An exposed loop phenylalanine, lying between a short strand and a helix, is the most distinctive residue of this site on a bacterial Smr domain-containing protein. The binder is a helical miniprotein of 83 residues. All structures and all changes in binding described here come from computation, and none has been checked by experiment.

Target sequence: MADVSDGRDEPVILPIEDSLDLHAFAPRDIPSVVDEYLRAARQRGLGEVRLIHGRGTGAQRAVVQSLLAAHPLVARFFDAPPERGGWGATVVVLKA

Starting binder sequence: SELILIMIKFQLYMSKEKREKYRDRFEELRRLKEEYEKTRDPEILRKIEEIFRELKKAMGPEAVREMEEFKRGRIADLRRKKQ

The predicted pose of the binder on its target:
């Protein structure tokens, strides 16, 4: 842990993860999982999240990005930079 | 479905390191959920619930409390570092 021992006077609330590994879910559940996760992330006040779908043939990436293009909470999305998964993950910027 | 929501909550509240450590448990949950949806066999549901208990134990009580309070309106403070 870099930068440990920083004392700050702040509420005791655990941070939540800003990423979801879609491999944990069956392909047929992906539309509902993406929708539920984005709503949960928005409710938690996250402005940006990352969906991990893998590289493979690109088929799951295409499905996920098609869902994002139509999703009312999504402002924009793009492939993750290489250090965050490259095109095996999609960064999602949520509307304010 | 309620099972999907619970599985999403684990992804939200379980650290990246622990999600990787318990990857096989999440894969088993995926398979069991699919089978339960086809059969509605209560033994499969009991196995799913056993895995949920194992994952909650791995998270620790503070993270479980946050996960269980998820639907209550609250403001997350992301400045807190892990200690």
């Amino acid at each position: 842990m870099a930068d440990v021992s920083d004392g700050r006077d702040e509420p005791v609330i655990l941070p939540i993860e800003d990423s979801l590994d879609l491999h944990a879910f069956a392909p047929r559940d992906i539309p509902s999982v993406v929708d539920e996760y984005l709503r949960a992330a928005r409710q938690r006040g996250l402005g940006e999240v990352r969906l991990i779908h893998g590289r493979g043939t690109g088929a799951q990436r295409a499905v996920v990005q098609s869902l994002l293009a139509a999703h009312p909470l999504v402002a924009r999305f793009f492939d993750a930079p290489p250090e965050r998964g490259g095109w095996g993950a999609t960064v999602v910027v949520l509307k304010a | 479905s309620e099972l999907i929501l619970i599985m999403i909550k684990f992804q939200l509240y379980m650290s990246k390191e622990k999600r990787e450590k318990y990857r096989d448990r999440f894969e088993e949950l995926r398979r069991l959920k699919e089978e339960y949806e086809k059969t509605r066999d209560p033994e499969i549901l009991r196995k799913i619930e056993e895995i949920f208990r194992e994952l909650k134990k791995a998270m620790g009580p503070e993270a479980v409390r946050e996960m269980e309070e998820f639907k209550r309106g609250r403001i997350a403070d992301l400045r807190r570092k892990k200690q």

That phenylalanine is target F25. Together with target I16, L20, V33 and Y37, it forms a largely nonpolar surface for I4, M7, I8, Q11, L12 and Y13 of binder helix 1. Binder helix 2 runs past target E17, S19 and A24 to D29, while helix 4 and the loop after it reach target L14 and A40. Mutations are always in the binder, and each design is made from, and compared with, the running best, initially the starting sequence.

Design 1, I8→Q/A76→I, is predicted to bind much more weakly. I8 sits in helix 1 against target F25, V33, E36 and Y37, whereas loop residue A76 has no lasting contact. The variant cannot be placed reliably on the target. A polar amide in this mostly nonpolar patch is the likely cause, although the two mutations are not separated.

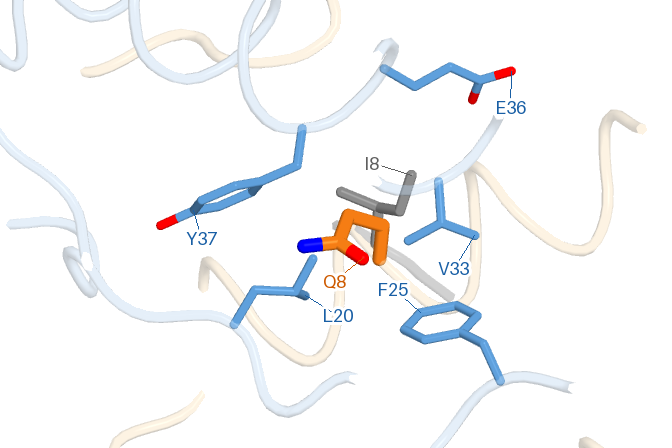
I8→Q overlaid on the earlier pose near target F25, V33, E36 and Y37, with the old side chain gray, the new one orange and target residues blue. Only one of the repeated predictions is pictured each time, with dashes for its possible hydrogen bonds; only those that persist from model to model count as bonds in the text.

Design 2 carries Q11→N and is predicted to bind more weakly. In helix 1, Q11 rests against target L20 and F25; with asparagine, the binding mode becomes uncertain. The amide is retained but is one methylene shorter, suggesting that reach matters here.

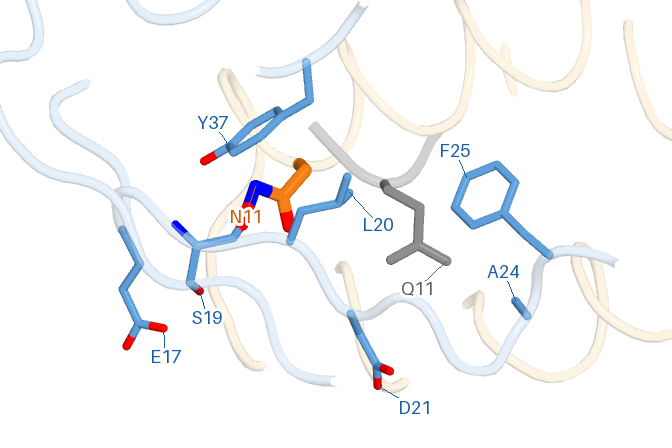
Q11→N near target L20, D21 and F25.

With Y13→F/S15→T/A63→R, design 3 is predicted to bind more tightly and becomes the running best. At position 13 in helix 1, phenylalanine keeps the contact with target I16 and lies against R44, to which tyrosine had hydrogen-bonded. Loop position 15 only grazes target E17 with either residue. In helix 4, A63 scarcely reached target L14, but arginine lies along it and hydrogen-bonds to the P15 backbone. Elsewhere, binder E66 and R72 gain salt bridges to target R44 and E36, respectively, and the K71 backbone bonds to target Q43, while binder R19 loses its salt bridge to E17. This design alone cannot apportion the credit.

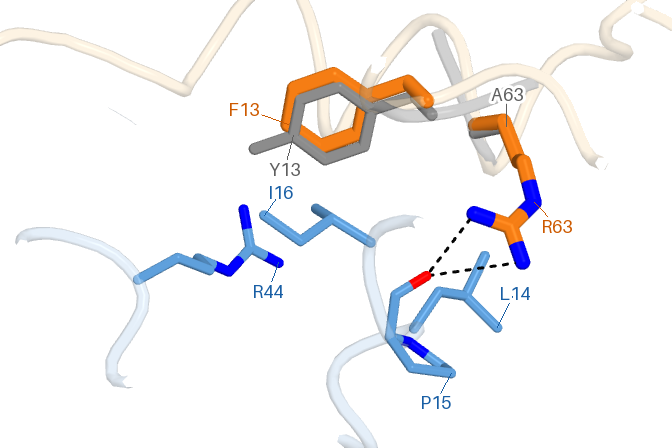
Y13→F/A63→R near target L14, P15, I16 and R44.

For design 4, L12→M, the prediction is tighter binding, and the mutation is carried forward. Both residues, in helix 1, make a backbone-to-backbone hydrogen bond with target E17. Leucine touches target I16 and Y37, whereas methionine touches Y37 and A40, and binder I8 now meets Y37 as well. The longer, unbranched side chain probably fits better against the target helix.

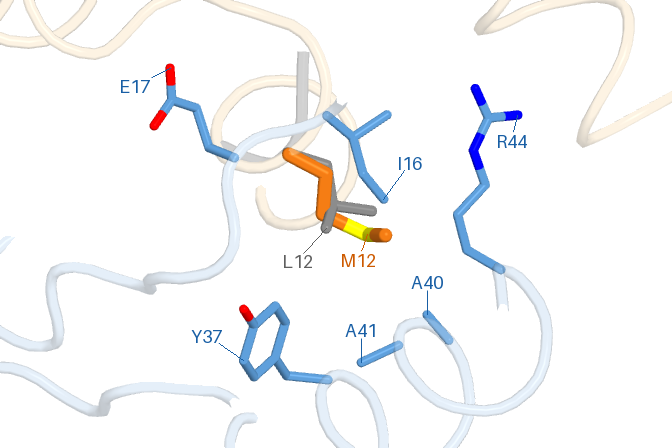
L12→M among target I16, E17, Y37 and A40.

Design 5, M12→L/E62→G, is predicted to bind much more weakly. Leucine returns to target I16 and gives up A40, undoing the previous gain. In helix 4, glycine removes most of the contact E62 made with target L14 and may also loosen the helix, so both mutations could contribute.

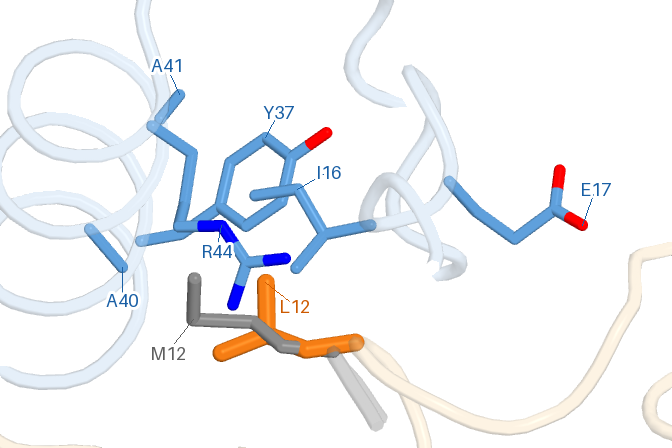
M12→L among target I16, Y37 and A40.

The pair Q11→N/E62→F in design 6 is predicted to bind far more weakly. In the running best, Q11 touches target L20 and hydrogen-bonds to the D21 backbone; asparagine does neither and meets F25 instead. F62 still contacts target L14 and adds a backbone bond to V12. The binder adopts a different pose, however, so these contacts cannot be read as purely local effects.

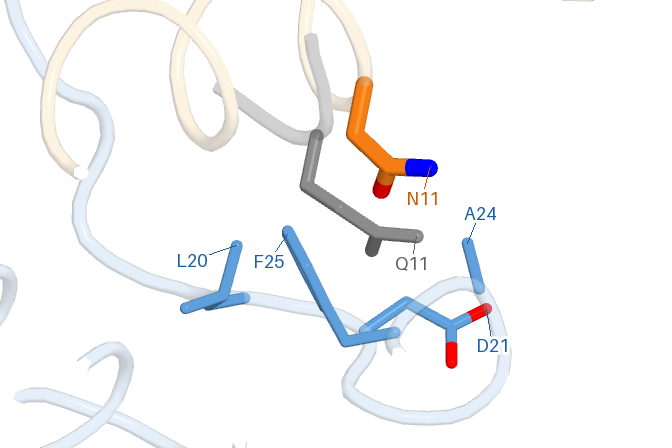
Q11→N near target L20, D21 and F25.

Design 7 introduces Q11→L/F70→D and is predicted to bind more weakly. Leucine contacts target L20 and F25, but its side chain cannot hydrogen-bond to D21. F70, in the loop after helix 4, covers target A40, Q43 and R44, whereas aspartate only brushes R44. An opposite charge appears to be a poor substitute for the ring, although either mutation could explain the loss.

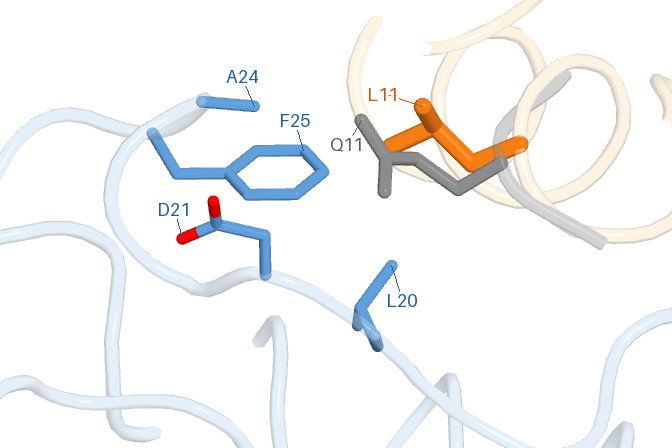
Q11→L near target L20, D21 and F25.

R63→Y alone, design 8, is predicted to bind more weakly. Tyrosine makes no persistent contact with the target, forfeiting both L14 and the bond to the P15 backbone. A rigid ring presumably cannot follow the path of the flexible arginine. The salt bridge from binder R19 to target E17 returns, as it does in design 7, without offsetting the loss.

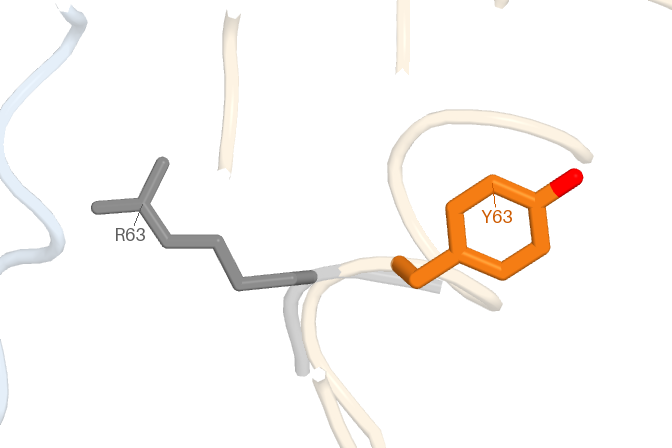
R63→Y, with the old binder overlaid on the new pose and no target residue near enough to draw.

Design 9, F13→W/K38→Q/R63→F, is predicted to bind much more weakly. Tryptophan keeps target I16 and R44 and adds L14, while position 38 in helix 2 stays off the interface. F63 hardly reaches target L14 and loses the P15 bond. Binder I8, Q11 and K16 also lose their links to target Y37, D21 and E17, respectively. The larger ring at position 13 may displace helix 1, but its effect is not separable from the loss of arginine.

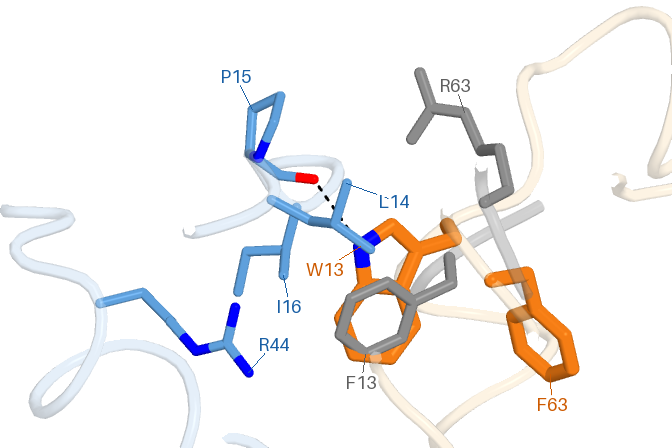
F13→W/R63→F near target L14, P15, I16 and R44, with the old binder overlaid on the new pose.

Reverting two positions with T15→S/R63→A gives design 10, which is predicted to bind more weakly. Serine, like threonine, only skims target E17. Alanine is too short to cover target L14 and has no side-chain donor for the P15 backbone.

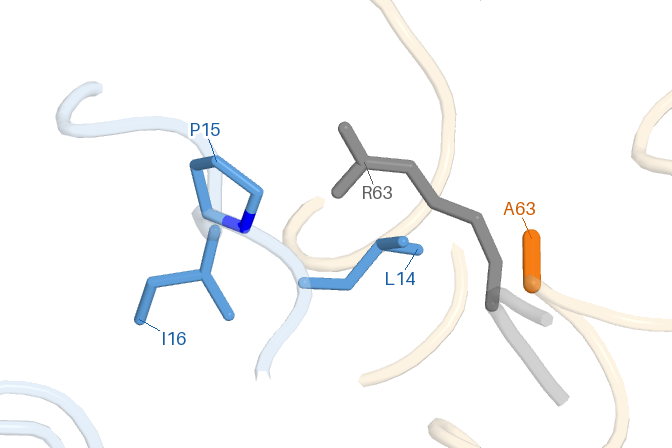
R63→A near target L14, P15 and I16.

Design 11, T15→S alone, is predicted to bind about as tightly as the running best, which is retained. The marginal contact with target E17 persists; binder M12 gains target I16, and binder E66 loses its salt bridge to R44. By comparison, the loss in design 10 points to position 63.

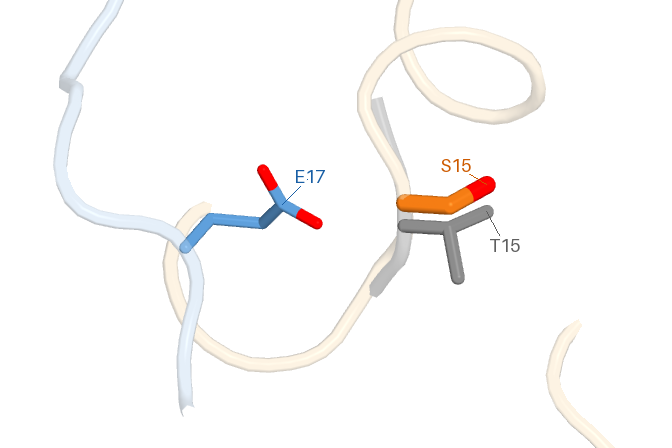
T15→S beside target E17.

With M12→L/R63→A/F70→V, design 12 is predicted to bind much more weakly. No dependable pose emerges, so new contacts cannot be assigned. The first two mutations remove side chains already shown to be favored, and valine offers less surface than F70 spread over target A40, Q43 and R44. The losses plausibly accumulate.

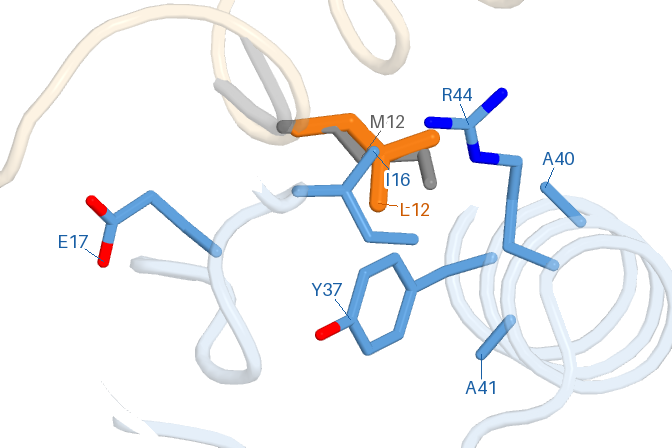
M12→L near target I16, Y37 and A40.

Design 13, R63→K/F70→W, is predicted to bind more weakly despite its conservative chemistry. Lysine keeps the charge but only grazes target L14 and P15, without the hydrogen bond. Tryptophan retains target A40 and R44 but loses Q43, and binder I8 and K16 lose their links to target Y37 and E17. Shape may matter more than residue class, though neither mutation is isolated.

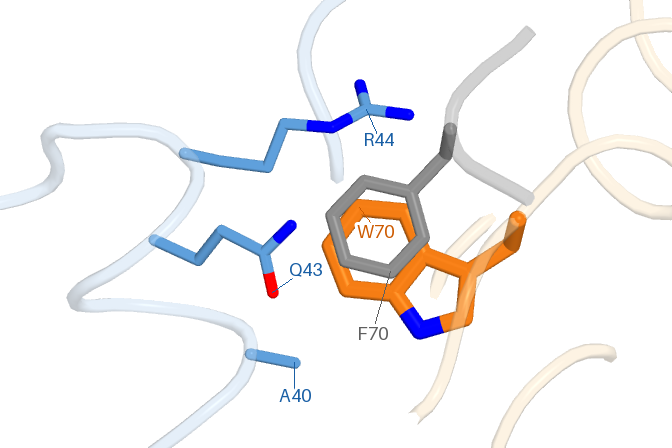
F70→W near target A40, Q43 and R44.

For G73→E/K81→R, design 14, the prediction is tighter binding, making it the running best. Neither original residue, both in the C-terminal loop, has a stable contact. E73 now hydrogen-bonds to target Q43 through its backbone, so replacing the flexible glycine may help by settling the loop. R81 approaches target R42, a like-charge pairing unlikely to help.

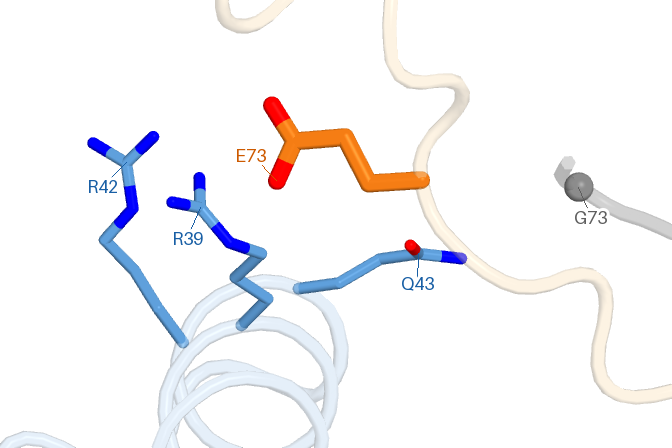
G73→E near target R39, R42 and Q43, with the old binder overlaid on the new pose.

Design 15, R81→K, is predicted to bind about equally well, and R81 stays. Lysine leaves the vicinity of target R42 and finds no other partner. This indifference suggests that G73→E accounts for the preceding gain.

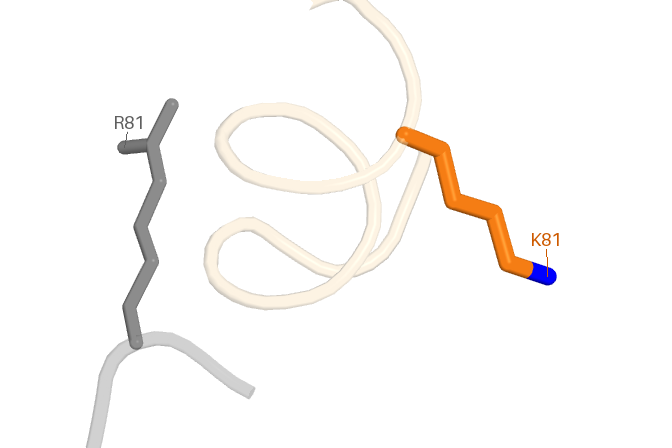
R81→K, with the old binder overlaid on the new pose and no target residue near enough to draw.

Design 16 combines L5→Y/E37→D, is predicted to bind more tightly and becomes the running best. In helix 1, tyrosine makes less contact with target E36 than leucine did. In helix 2, aspartate preserves the salt bridge to target R28 but lies near the like-charged D29. Binder I4 gains target F25, yet the contacts do not clearly explain the improvement.

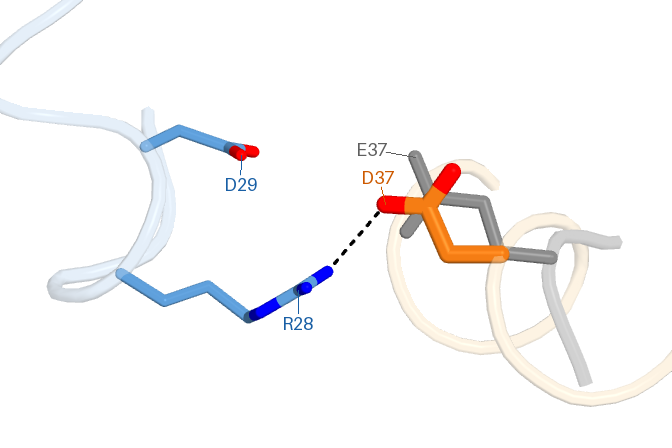
E37→D near target R28 and D29.

Design 17, Q11→K/R23→L, is predicted to bind far more weakly. Lysine still touches target L20 but loses the D21 backbone bond, while position 23 in helix 2 contacts the target in neither form. Binder R19 exchanges its hydrogen bonds to target S19 for the salt bridge to E17. The missing glutamine is a likely cause, although an indirect effect of R23→L remains possible.

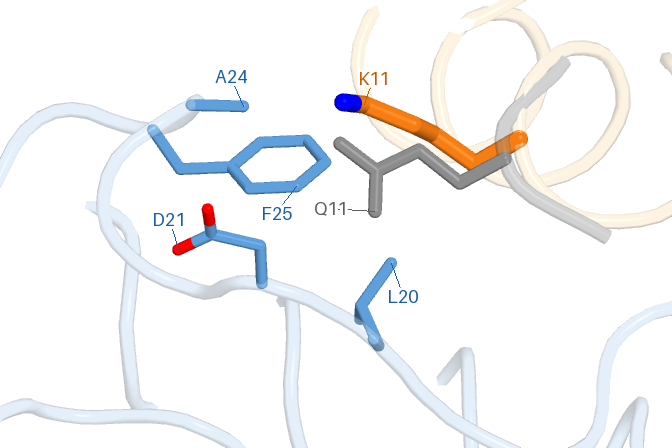
Q11→K near target L20, D21 and F25.

Design 16 is the best overall and is predicted to bind much more tightly than the start, with a confidently modelled interface. It carries L5→Y/L12→M/Y13→F/S15→T/E37→D/A63→R/G73→E/K81→R.

Final binder sequence: SELIYIMIKFQMFMTKEKREKYRDRFEELRRLKEEYDKTRDPEILRKIEEIFRELKKAMGPERVREMEEFKRERIADLRRRKQ

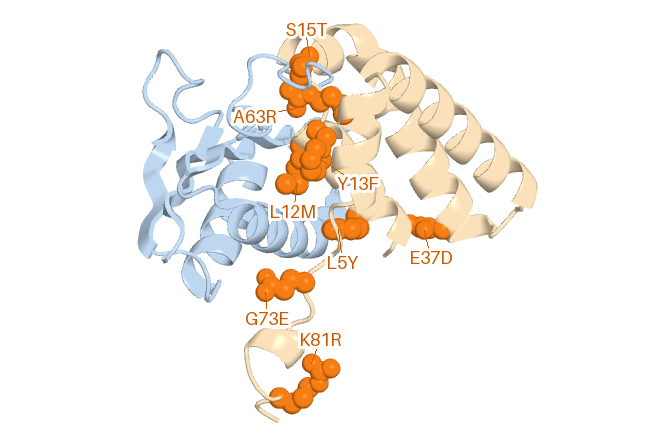
The final complex, with the target pale blue, the binder pale orange and side chains that differ from the start as orange spheres.

For this target, the predictions favor a nonpolar face on binder helix 1: I4, M7 and I8 around target F25, methionine at 12 against Y37 and A40, and phenylalanine at 13 against I16 and R44. Long polar side chains that reach the target backbone complement this face, with Q11 bonding to D21 and R63 lying along L14 to bond to P15. In the binder's C-terminal loop, the favored design has phenylalanine at 70 over target A40, Q43 and R44, and glutamate rather than glycine at 73. Salt bridges to target R28, D29, E36 and R44 line the edge, but forming one to E17 does not track with tighter predicted binding. Binder positions 15 and 81 tolerate the conservative exchanges tried.

The predictions most clearly disfavor shortening Q11, returning M12 to leucine, and replacing R63 with a small or aromatic residue. Designs with a polar residue at 8, tryptophan at 13, or any tested replacement of E62 or F70 are also predicted to bind more weakly, although those mutations occur only in combination with others.